Mutating an antibody Fv against a YopX domain protein

The target is a YopX protein domain-containing protein from Bacillales.

Target sequence: MKNIKILKKGHVLENGSLFDETFGYGGDEYDSFIVQYDQEGTEHLFTGIIYDCYENGNLASYYVVKDGIKHGEMVQYYLNGQVKEIKYLNNNLLEGPQKE

Starting Fv, with heavy (HC) and light (LC) chains each numbered sequentially: VH: EVQLQQSGAELVKPGSSVKISCKTSGDTSRKVTYNWVKQSHGKSLEWIGNIFTGNDNVRYNQKFKGKATLTVDKSSSTAYIQLNSLTSEDSAVYYCARRTYSMDETRGPGFDYWGQGTTLTVSS VL: DIVMTQSPASLSASVGDTVTITCRASEFIRNKLTWYQQKQGGSPQLLVYAASILEDAVPSRFSGSGSGTQFSLKINRLQPEDFGTYYCQHYPPPLHAFGGGTKLEIK

Modelled complex:
């Protein structure tokens, strides 16, 4: 049984990237990978934490990406900040304990 | 349904400023970019810039830096473009257009909703 | 900066014709191209994204194709409502560049 460990919200907000128009899908002919566009429009496979927020600024969700593939925890929060769901992914596949 | 309603036509003097609004009705819970596009009479579309409601980050086409200022009022779901130091070359139809973002979205890169356009006439 | 070049600049055709409009990117953009239609007096409307995927409710007589630097929009069996101006766009930041447009007119 894997430990249920998630990043602190402050760490996500400080060290992660807010999902915006610089993110997309690409990297092969099927657009299989999460990429980020640089200032010249070149796509690069993304590695890091991606998050989004509710309109009030509270953290809504985050997931971990390695080499353009979701790999690690995915966490969703209720608007009130309580954890709604935790999933673990290995190469974009569900793996390990699922907690709600 | 999502709709973008722009403010009405403007007739202004050279050297003045104008502020055009773009109000979204319908589902406004999502983060979007509001894009502004200029269409001169008989000419193609030019992208002016955009603003992302997720973090208020603004990007400009280099041609329009200093000419245009983009803002958004999230409480009223209204985007604004302010155009300064107007000349006759600024006479055009100005469109707002938006794209909805979601971390679960795997595609859909185009501008999926457009305002009706706002005609700006700068008298000579 | 990426430049999008459309051809032809204008095209005359009759109802029922099949037409093809082309768009060339100055650099390799793979499939990152959208098509818009602007009818007279209206706003642009999204037709095709990712070079070949039709937006919801777009008639199947429209089709997009191409990859890399060369792209086409094909319209089979033209209808009266298809006349107007068509624009391609390289969507991703930083520029969101539009092509110059192709005006499709009644012959």
């Amino acid at each position: 049984m894997k430990n249920i460990k998630i990043l602190k919200k402050g760490h996500v907000l400080e060290n992660g990237s807010l999902f915006d128009e610089t993110f997309g899908y690409g990297g092969d002919e099927y657009d299989s990978f999460i990429v980020q566009y640089d200032q010249e429009g070149t796509e690069h496979l993304f590695t890091g934490i991606i998050y989004d927020c509710y309109e009030n600024g509270n953290l809504a969700s985050y997931y971990v990406v390695k080499d353009g593939i979701k790999h690690g925890e995915m966490v969703q929060y209720y608007l009130n900040g309580q954890v709604k769901e935790i999933k673990y992914l290995n190469n974009n596949l569900l793996e390990g304990p699922q907690k709600e | 349904e999502v709709q973008l309603q722009q403010s009405g036509a403007e007739l202004v003097k050279p050297g003045s400023s104008v502020k055009i609004s773009c109000k979204t009705s319908g589902d406004t819970s999502r983060k979007v970019t509001y894009n502004w596009v200029k269409q001169s009479h008989g000419k193609s579309l030019e992208w002016i810039g955009n603003i992302f409601t997720g973090n208020d980050n603004v990007r400009y086409n280099q041609k329009f830096k200093g000419k245009a200022t983009l803002t958004v009022d999230k409480s009223s779901s209204t985007a604004y473009i302010q155009l300064n130091s107007l000349t006759s070359e600024d006479s055009a139809v100005y469109y707002c257009a938006r794209r909805t973002y979601s971390m679960d979205e795997t595609r859909g890169p185009g501008f999926d909703y457009w305002g009706q356009g706002t005609t700006l006439t700068v008298s000579s | 900066d990426i430049v999008m070049t459309q051809s032809p600049a204008s095209l005359s055709a009759s109802v029922g014709d099949t037409v093809t409009i082309t768009c060339r990117a100055s650099e390799f953009i793979r499939n990152k191209l959208t098509w818009y239609q602007q009818k007279q007096g209206g706003s642009p409307q999204l037709l095709v994204y990712a070079a070949s995927i039709l937006e919801d409710a777009v008639p199947s007589r429209f089709s997009g194709s191409g990859s890399g630097t060369q792209f086409s929009l094909k319209i089979n069996r033209l209808q009266p409502e298809d006349f107007g101006t068509y624009y391609c766009q390289h969507y991703p930041p930083p520029l969101h560049a539009f092509g110059g447009g192709t005006k499709l007119e009644i012959k």

All structures and binding effects described here are computed predictions, and none has been measured in an experiment.

The first mutant combines HC p.Thr106Lys and HC p.Gly108Glu in CDR-H3 with LC p.Asn31Val in CDR-L1. Computed binding goes up, and it becomes the running best. HC Gly108 has no lasting contact, whereas the glutamate lies against target strand residues Gly24 and Tyr25 and hydrogen bonds to the target's Tyr25 backbone and Tyr37. HC residue 106 only grazes target Tyr25 either way, and LC Val31 gives up the asparagine's hydrogen bond to target Asp31. The glutamate is a plausible source of the gain, but the three effects cannot be separated here.

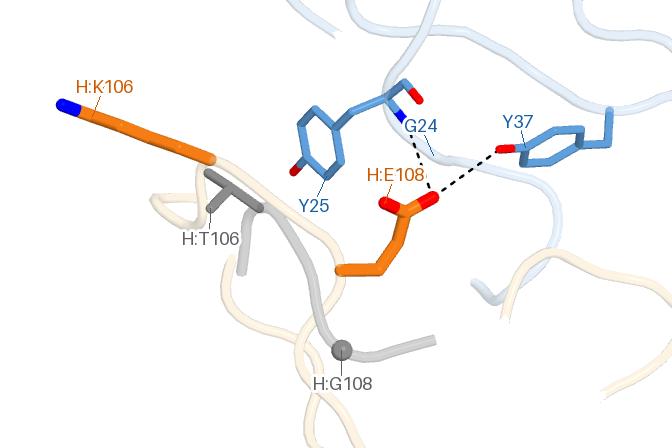
HC p.Gly108Glu and p.Thr106Lys are shown with old side chains in gray, new ones in orange, and target Gly24, Tyr25 and Tyr37 in blue. In every panel, a dashed line is a polar contact in that particular model; the text counts only contacts that most of the models share.

With HC p.Arg59Tyr in CDR-H2, computed binding goes down, so the arginine stays. It rests against Glu21, in a target loop, and forms a salt bridge with it. Tyrosine loses that interaction and only brushes target Thr22. A neutral ring is probably a poor substitute for a positive charge beside this acidic loop.

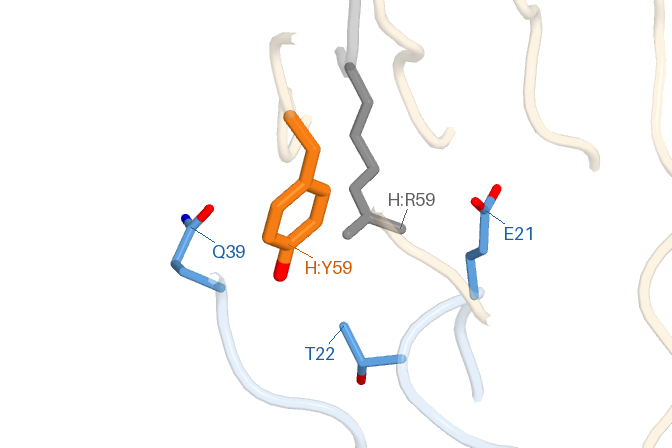
HC p.Arg59Tyr is shown with target Glu21, Thr22 and Gln39.

Next comes HC p.Lys106Val in CDR-H3, which lowers computed binding and is dropped. Both side chains merely skim target Tyr25, so their own contacts do not explain the result. Nearby, HC Glu105 loses contact with target Phe19, and HC Glu108 loses its hydrogen bond to target Tyr37. Valine may shift the loop, or the lysine's charge may suit this acidic target.

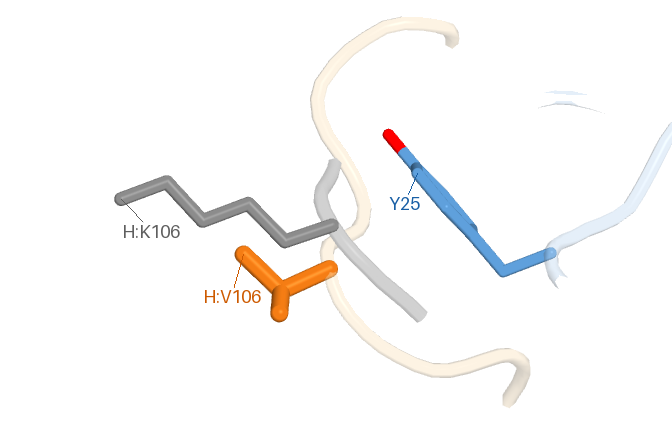
HC p.Lys106Val appears beside target Tyr25.

For HC p.Thr28Asn in CDR-H1, computed binding goes up, and the mutation joins the running best. Threonine and asparagine both sit at the edge of the interface, in marginal contact with target Glu55. The contacts offer no explanation for the gain.

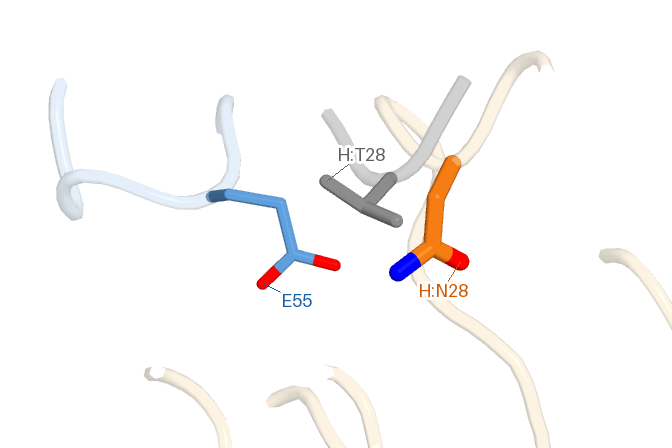
HC p.Thr28Asn appears beside target Glu55.

HC p.Glu105Val in CDR-H3 sends computed binding sharply down and is not kept. The glutamate lies against target Phe19 and Tyr25 and hydrogen bonds to the latter through both side chain and backbone. Valine retains only the backbone bond, and HC Met103 also loses its backbone hydrogen bond to target Lys70. The position seems to need more reach and polarity than valine offers.

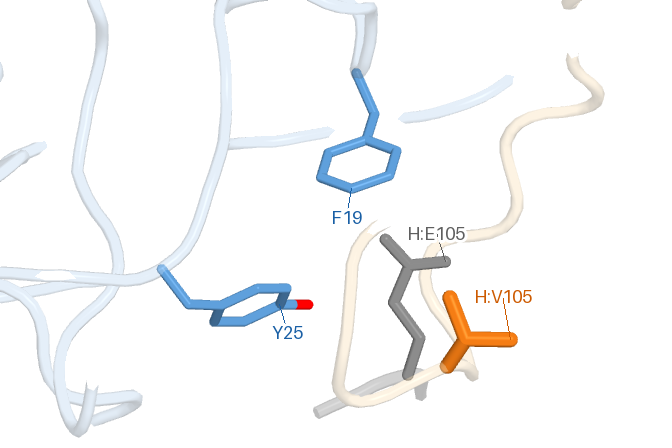
HC p.Glu105Val is drawn with target Phe19 and Tyr25.

The next mutant carries HC p.Tyr101Phe and HC p.Ser102Asn in CDR-H3, plus LC p.Pro93Ile in CDR-L3. Computed binding goes down, leaving the running best as it is. HC Phe101 covers target Phe19, Asp20 and Glu21 as tyrosine does, and HC residue 102 remains on the fringe of target Phe19. LC Ile93 keeps the proline's contact with target Tyr37 and adds target Glu21 and Thr22. However, HC Met103 and Glu105 lose hydrogen bonds to target Lys70 and Tyr25, respectively. A disturbed CDR-H3 may outweigh the added packing, though no single mutation can be blamed.

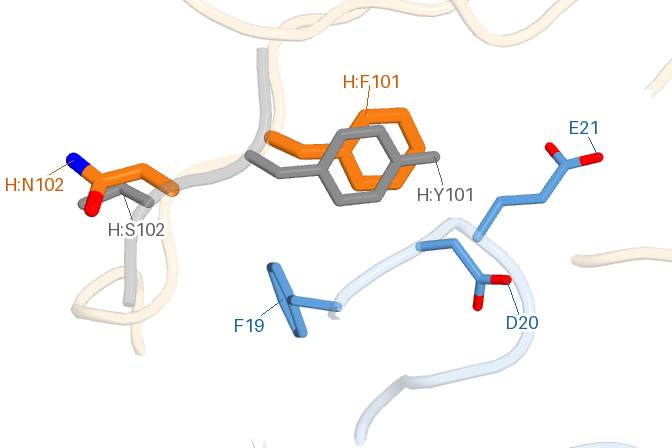
HC p.Tyr101Phe and p.Ser102Asn are drawn with target Phe19, Asp20 and Glu21.

With LC p.Pro94Ile in CDR-L3, computed binding goes up, giving a new running best. Proline hardly reaches target Gly41, while isoleucine settles against it. Glycine leaves its backbone exposed, and a larger hydrophobic side chain can plausibly cover that surface. The gain may also come from across the interface, where HC Arg30 and Lys31 now hydrogen bond to the backbones of target Cys53 and Phe19, respectively, although HC Tyr101 and Met103 shed some contacts.

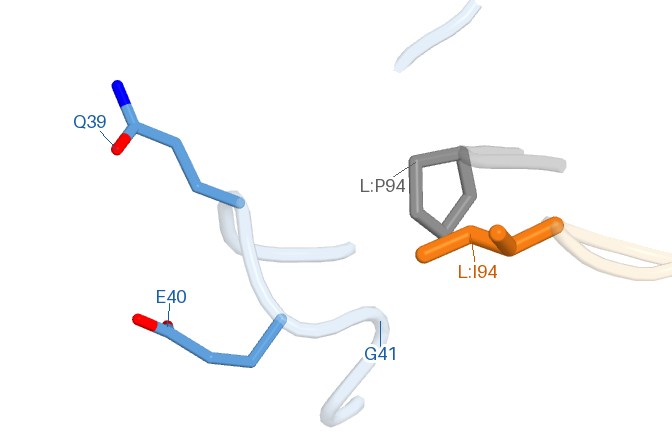
LC p.Pro94Ile is shown with target Gln39, Glu40 and Gly41.

HC p.Tyr101Val in CDR-H3 brings computed binding down steeply, so tyrosine remains. The tyrosine sits against target Phe19 and Glu21, and valine touches these plus target Asp20. Touching more residues need not mean a better fit, since a small branched side chain probably cannot replace a broad ring. The hydrogen bonds from HC Arg30 and Glu108 to the target backbone also disappear.

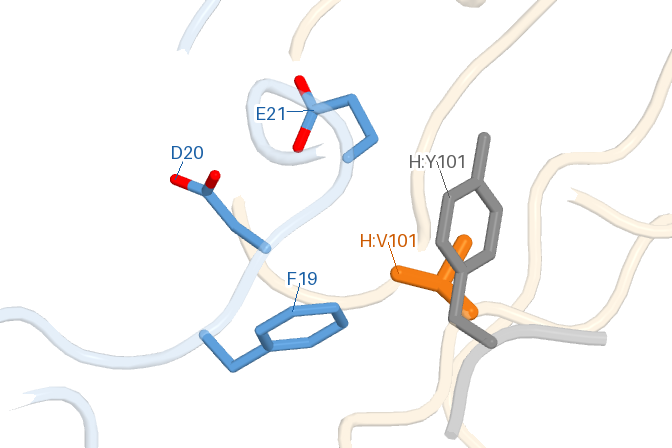
HC p.Tyr101Val is shown with target Phe19, Asp20 and Glu21.

Another mutant joins HC p.Gly54Tyr in CDR-H2 to HC p.Asp104Asn and HC p.Pro109Lys in CDR-H3. Computed binding goes far down, and none is carried forward. The original residues have no stable target contacts. HC Tyr54 now leans on target Leu18, HC Asn104 grazes target Met74, and HC Lys109 finds no partner. Meanwhile HC Arg30 and Lys31 lose their hydrogen bonds to the target backbone, suggesting that the combination unsettles CDR-H1.

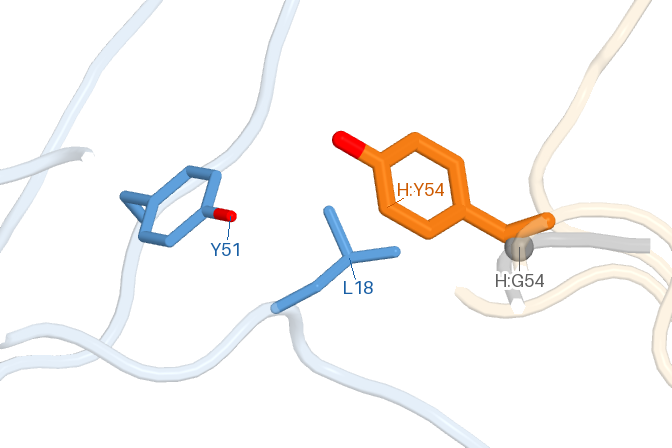
HC p.Gly54Tyr is shown with target Leu18 and Tyr51, with the old binder overlaid on the new pose.

Tested alone, HC p.Gly54Tyr also takes computed binding far down and is discarded. Tyrosine again reaches target Leu18, which glycine does not, but HC Glu108 loses its hydrogen bonds to target Tyr25 and Tyr37. This mutation is therefore enough for a large predicted loss. The bulky ring may displace the Fv, or CDR-H2 may need glycine's backbone freedom.

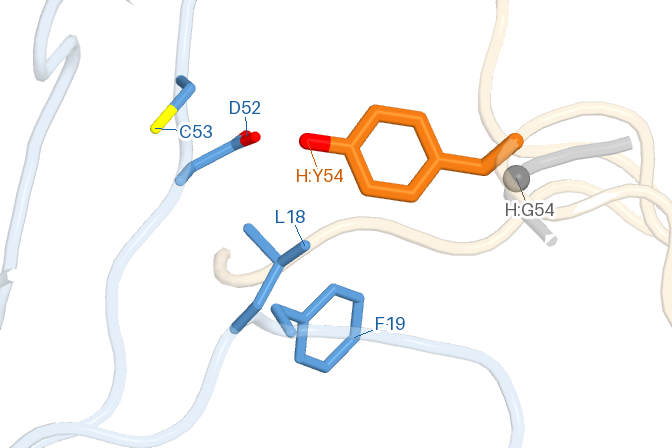
HC p.Gly54Tyr appears with target Leu18, Phe19, Asp52 and Cys53.

At the neighboring position, HC p.Asn55Leu makes computed binding go down, and asparagine is retained. Leucine trades a hydrogen bond to target Glu21 for packing against target Leu18 and Asp20. Salt bridges form elsewhere, including HC Arg59 to target Glu21, but HC Arg30 and Met103 lose hydrogen bonds to target Cys53 and Tyr63. An amide seems to suit this acidic loop better than a hydrocarbon does.

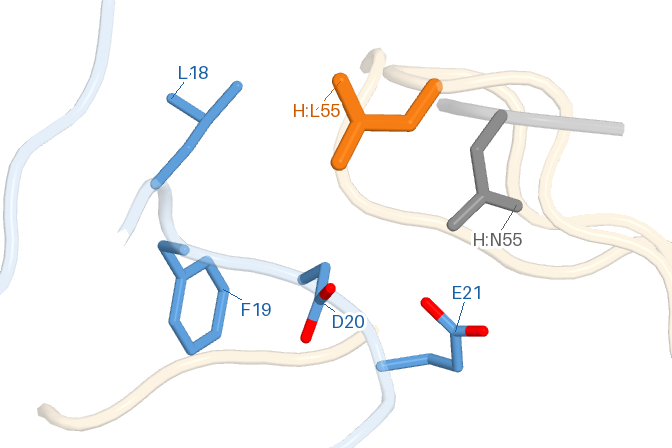
HC p.Asn55Leu appears with target Leu18, Phe19, Asp20 and Glu21.

HC p.Glu105Val is then tried on the running best that includes LC Ile94. Computed binding goes down, less steeply than before, and the glutamate stays. Valine keeps the backbone hydrogen bond to target Tyr25 but no longer nestles against that residue, and HC Glu108 loses its bond to target Tyr37. In this background HC Glu105 already lacks its side-chain hydrogen bond and its contact with target Phe19, which may leave less to lose.

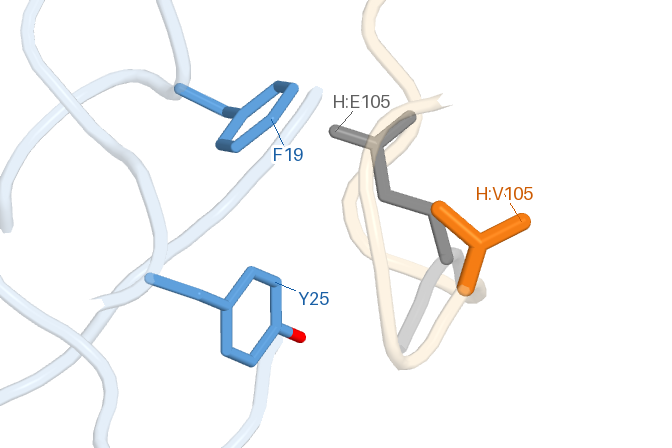
HC p.Glu105Val is shown beside target Phe19 and Tyr25.

Combining HC p.Tyr101Asn and HC p.Glu105Ser in CDR-H3 with LC p.Ile94Arg in CDR-L3 drives computed binding sharply down, and the set is dropped. HC Asn101 keeps contact with target Phe19 but loses target Glu21. HC Ser105 holds target Tyr25 only by the backbone hydrogen bond, and LC Arg94 gives up target Gly41 without finding another partner. Each mutation removes packing, and a new salt bridge from HC Arg99 to target Glu21 apparently cannot compensate.

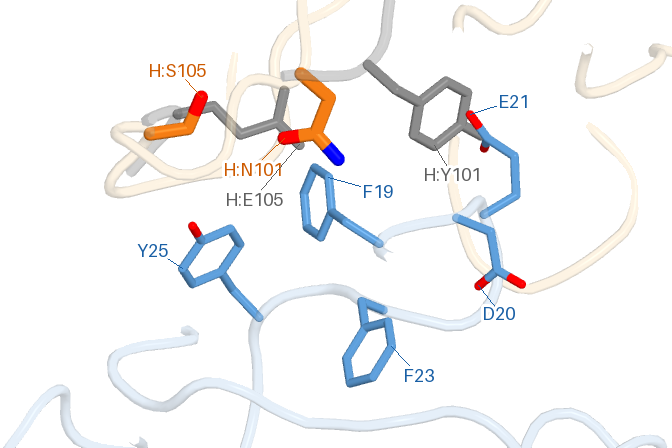
HC p.Tyr101Asn and p.Glu105Ser are drawn with target Phe19, Asp20, Glu21, Phe23 and Tyr25.

The next mutant has HC p.Asn55Ser in CDR-H2, HC p.Arg107Glu in CDR-H3 and LC p.Phe28Trp in CDR-L1. Computed binding goes down, so the running best stands. The shorter HC Ser55 loses the hydrogen bond to target Glu21. HC Arg107 donates hydrogen bonds to the backbone of target Tyr30 and Asp31, which glutamate cannot do, and LC Trp28 loses a faint contact with target Glu29. HC Glu105 and Glu108 also lose hydrogen bonds to target Tyr25. Charge reversal beside an acidic loop is a likely contributor, but it is not tested alone.

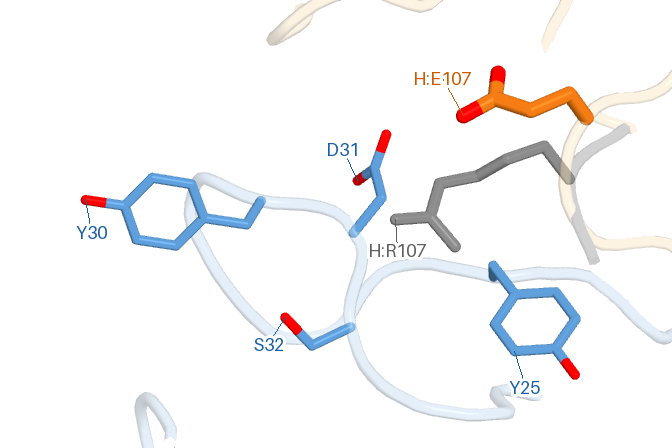
HC p.Arg107Glu is drawn with target Tyr25, Tyr30, Asp31 and Ser32.

With HC p.Arg30Ile and HC p.Lys31Arg in CDR-H1 and LC p.Val31Ala in CDR-L1, computed binding goes down by a wide margin, and none is kept. HC Ile30 still touches target Glu55 but loses the hydrogen bond to the target Cys53 backbone. HC Arg31 preserves the charge, yet loses the lysine's salt bridge to target Asp52 and its bond to the target Phe19 backbone. LC Ala31 only skims target Asp31, whereas valine fits against both it and target Tyr30. Any of these losses could contribute.

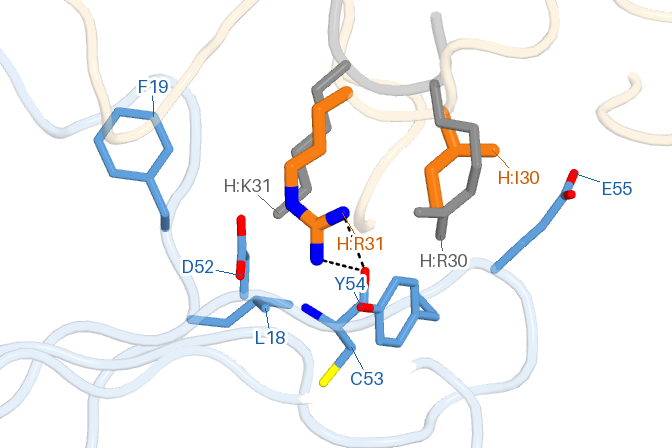
HC p.Lys31Arg and p.Arg30Ile are shown with target Leu18, Phe19, Asp52, Cys53, Tyr54 and Glu55.

The best design overall carries HC p.Thr28Asn, p.Thr106Lys and p.Gly108Glu with LC p.Asn31Val and p.Pro94Ile. Its computed binding is far above that of the starting Fv, and its interface is predicted with moderate confidence.

Final sequence: VH: EVQLQQSGAELVKPGSSVKISCKTSGDNSRKVTYNWVKQSHGKSLEWIGNIFTGNDNVRYNQKFKGKATLTVDKSSSTAYIQLNSLTSEDSAVYYCARRTYSMDEKREPGFDYWGQGTTLTVSS VL: DIVMTQSPASLSASVGDTVTITCRASEFIRVKLTWYQQKQGGSPQLLVYAASILEDAVPSRFSGSGSGTQFSLKINRLQPEDFGTYYCQHYPPILHAFGGGTKLEIK

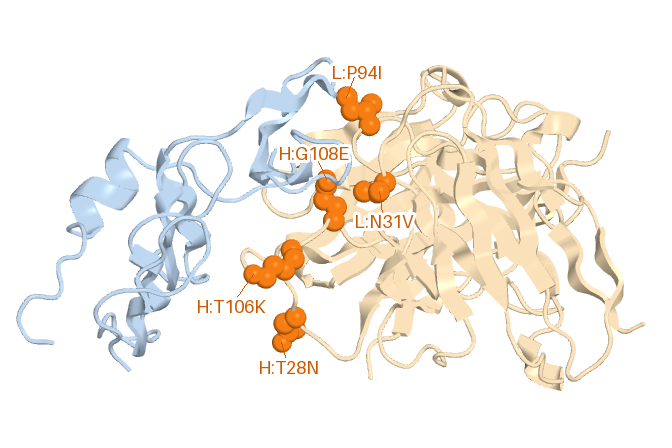
The final complex is shown with the target in pale blue, the binder in pale orange, and side chains that differ from the start as orange spheres.

Against this target, the predictions favor a packed CDR-H3 center surrounded by positive charges and hydrogen bond donors. The center uses an aromatic HC Tyr101 against target Phe19 and Glu21, and a hydrophobic HC Met103 among target Phe19, Ile50, Tyr51, Asp52 and Tyr63. Although the target is acidic, the long, polar HC Glu105 and Glu108 fit where they meet target Tyr25 and Tyr37. At the edge, hydrophobic LC Ile94 is favored over proline against target Gly41.

Around that center, the modelled interface uses basic side chains at HC Arg30, Lys31 and Arg107 and at LC Arg30 and Lys32 to engage target carboxylates and backbone. Near target Glu21, the predictions favor an amide at HC Asn55 and a positive charge at HC Arg59. They disfavor a bulky ring at HC Gly54, valine at HC positions 101, 105 or 106, and added hydrophobic contact that comes at the cost of existing hydrogen bonds.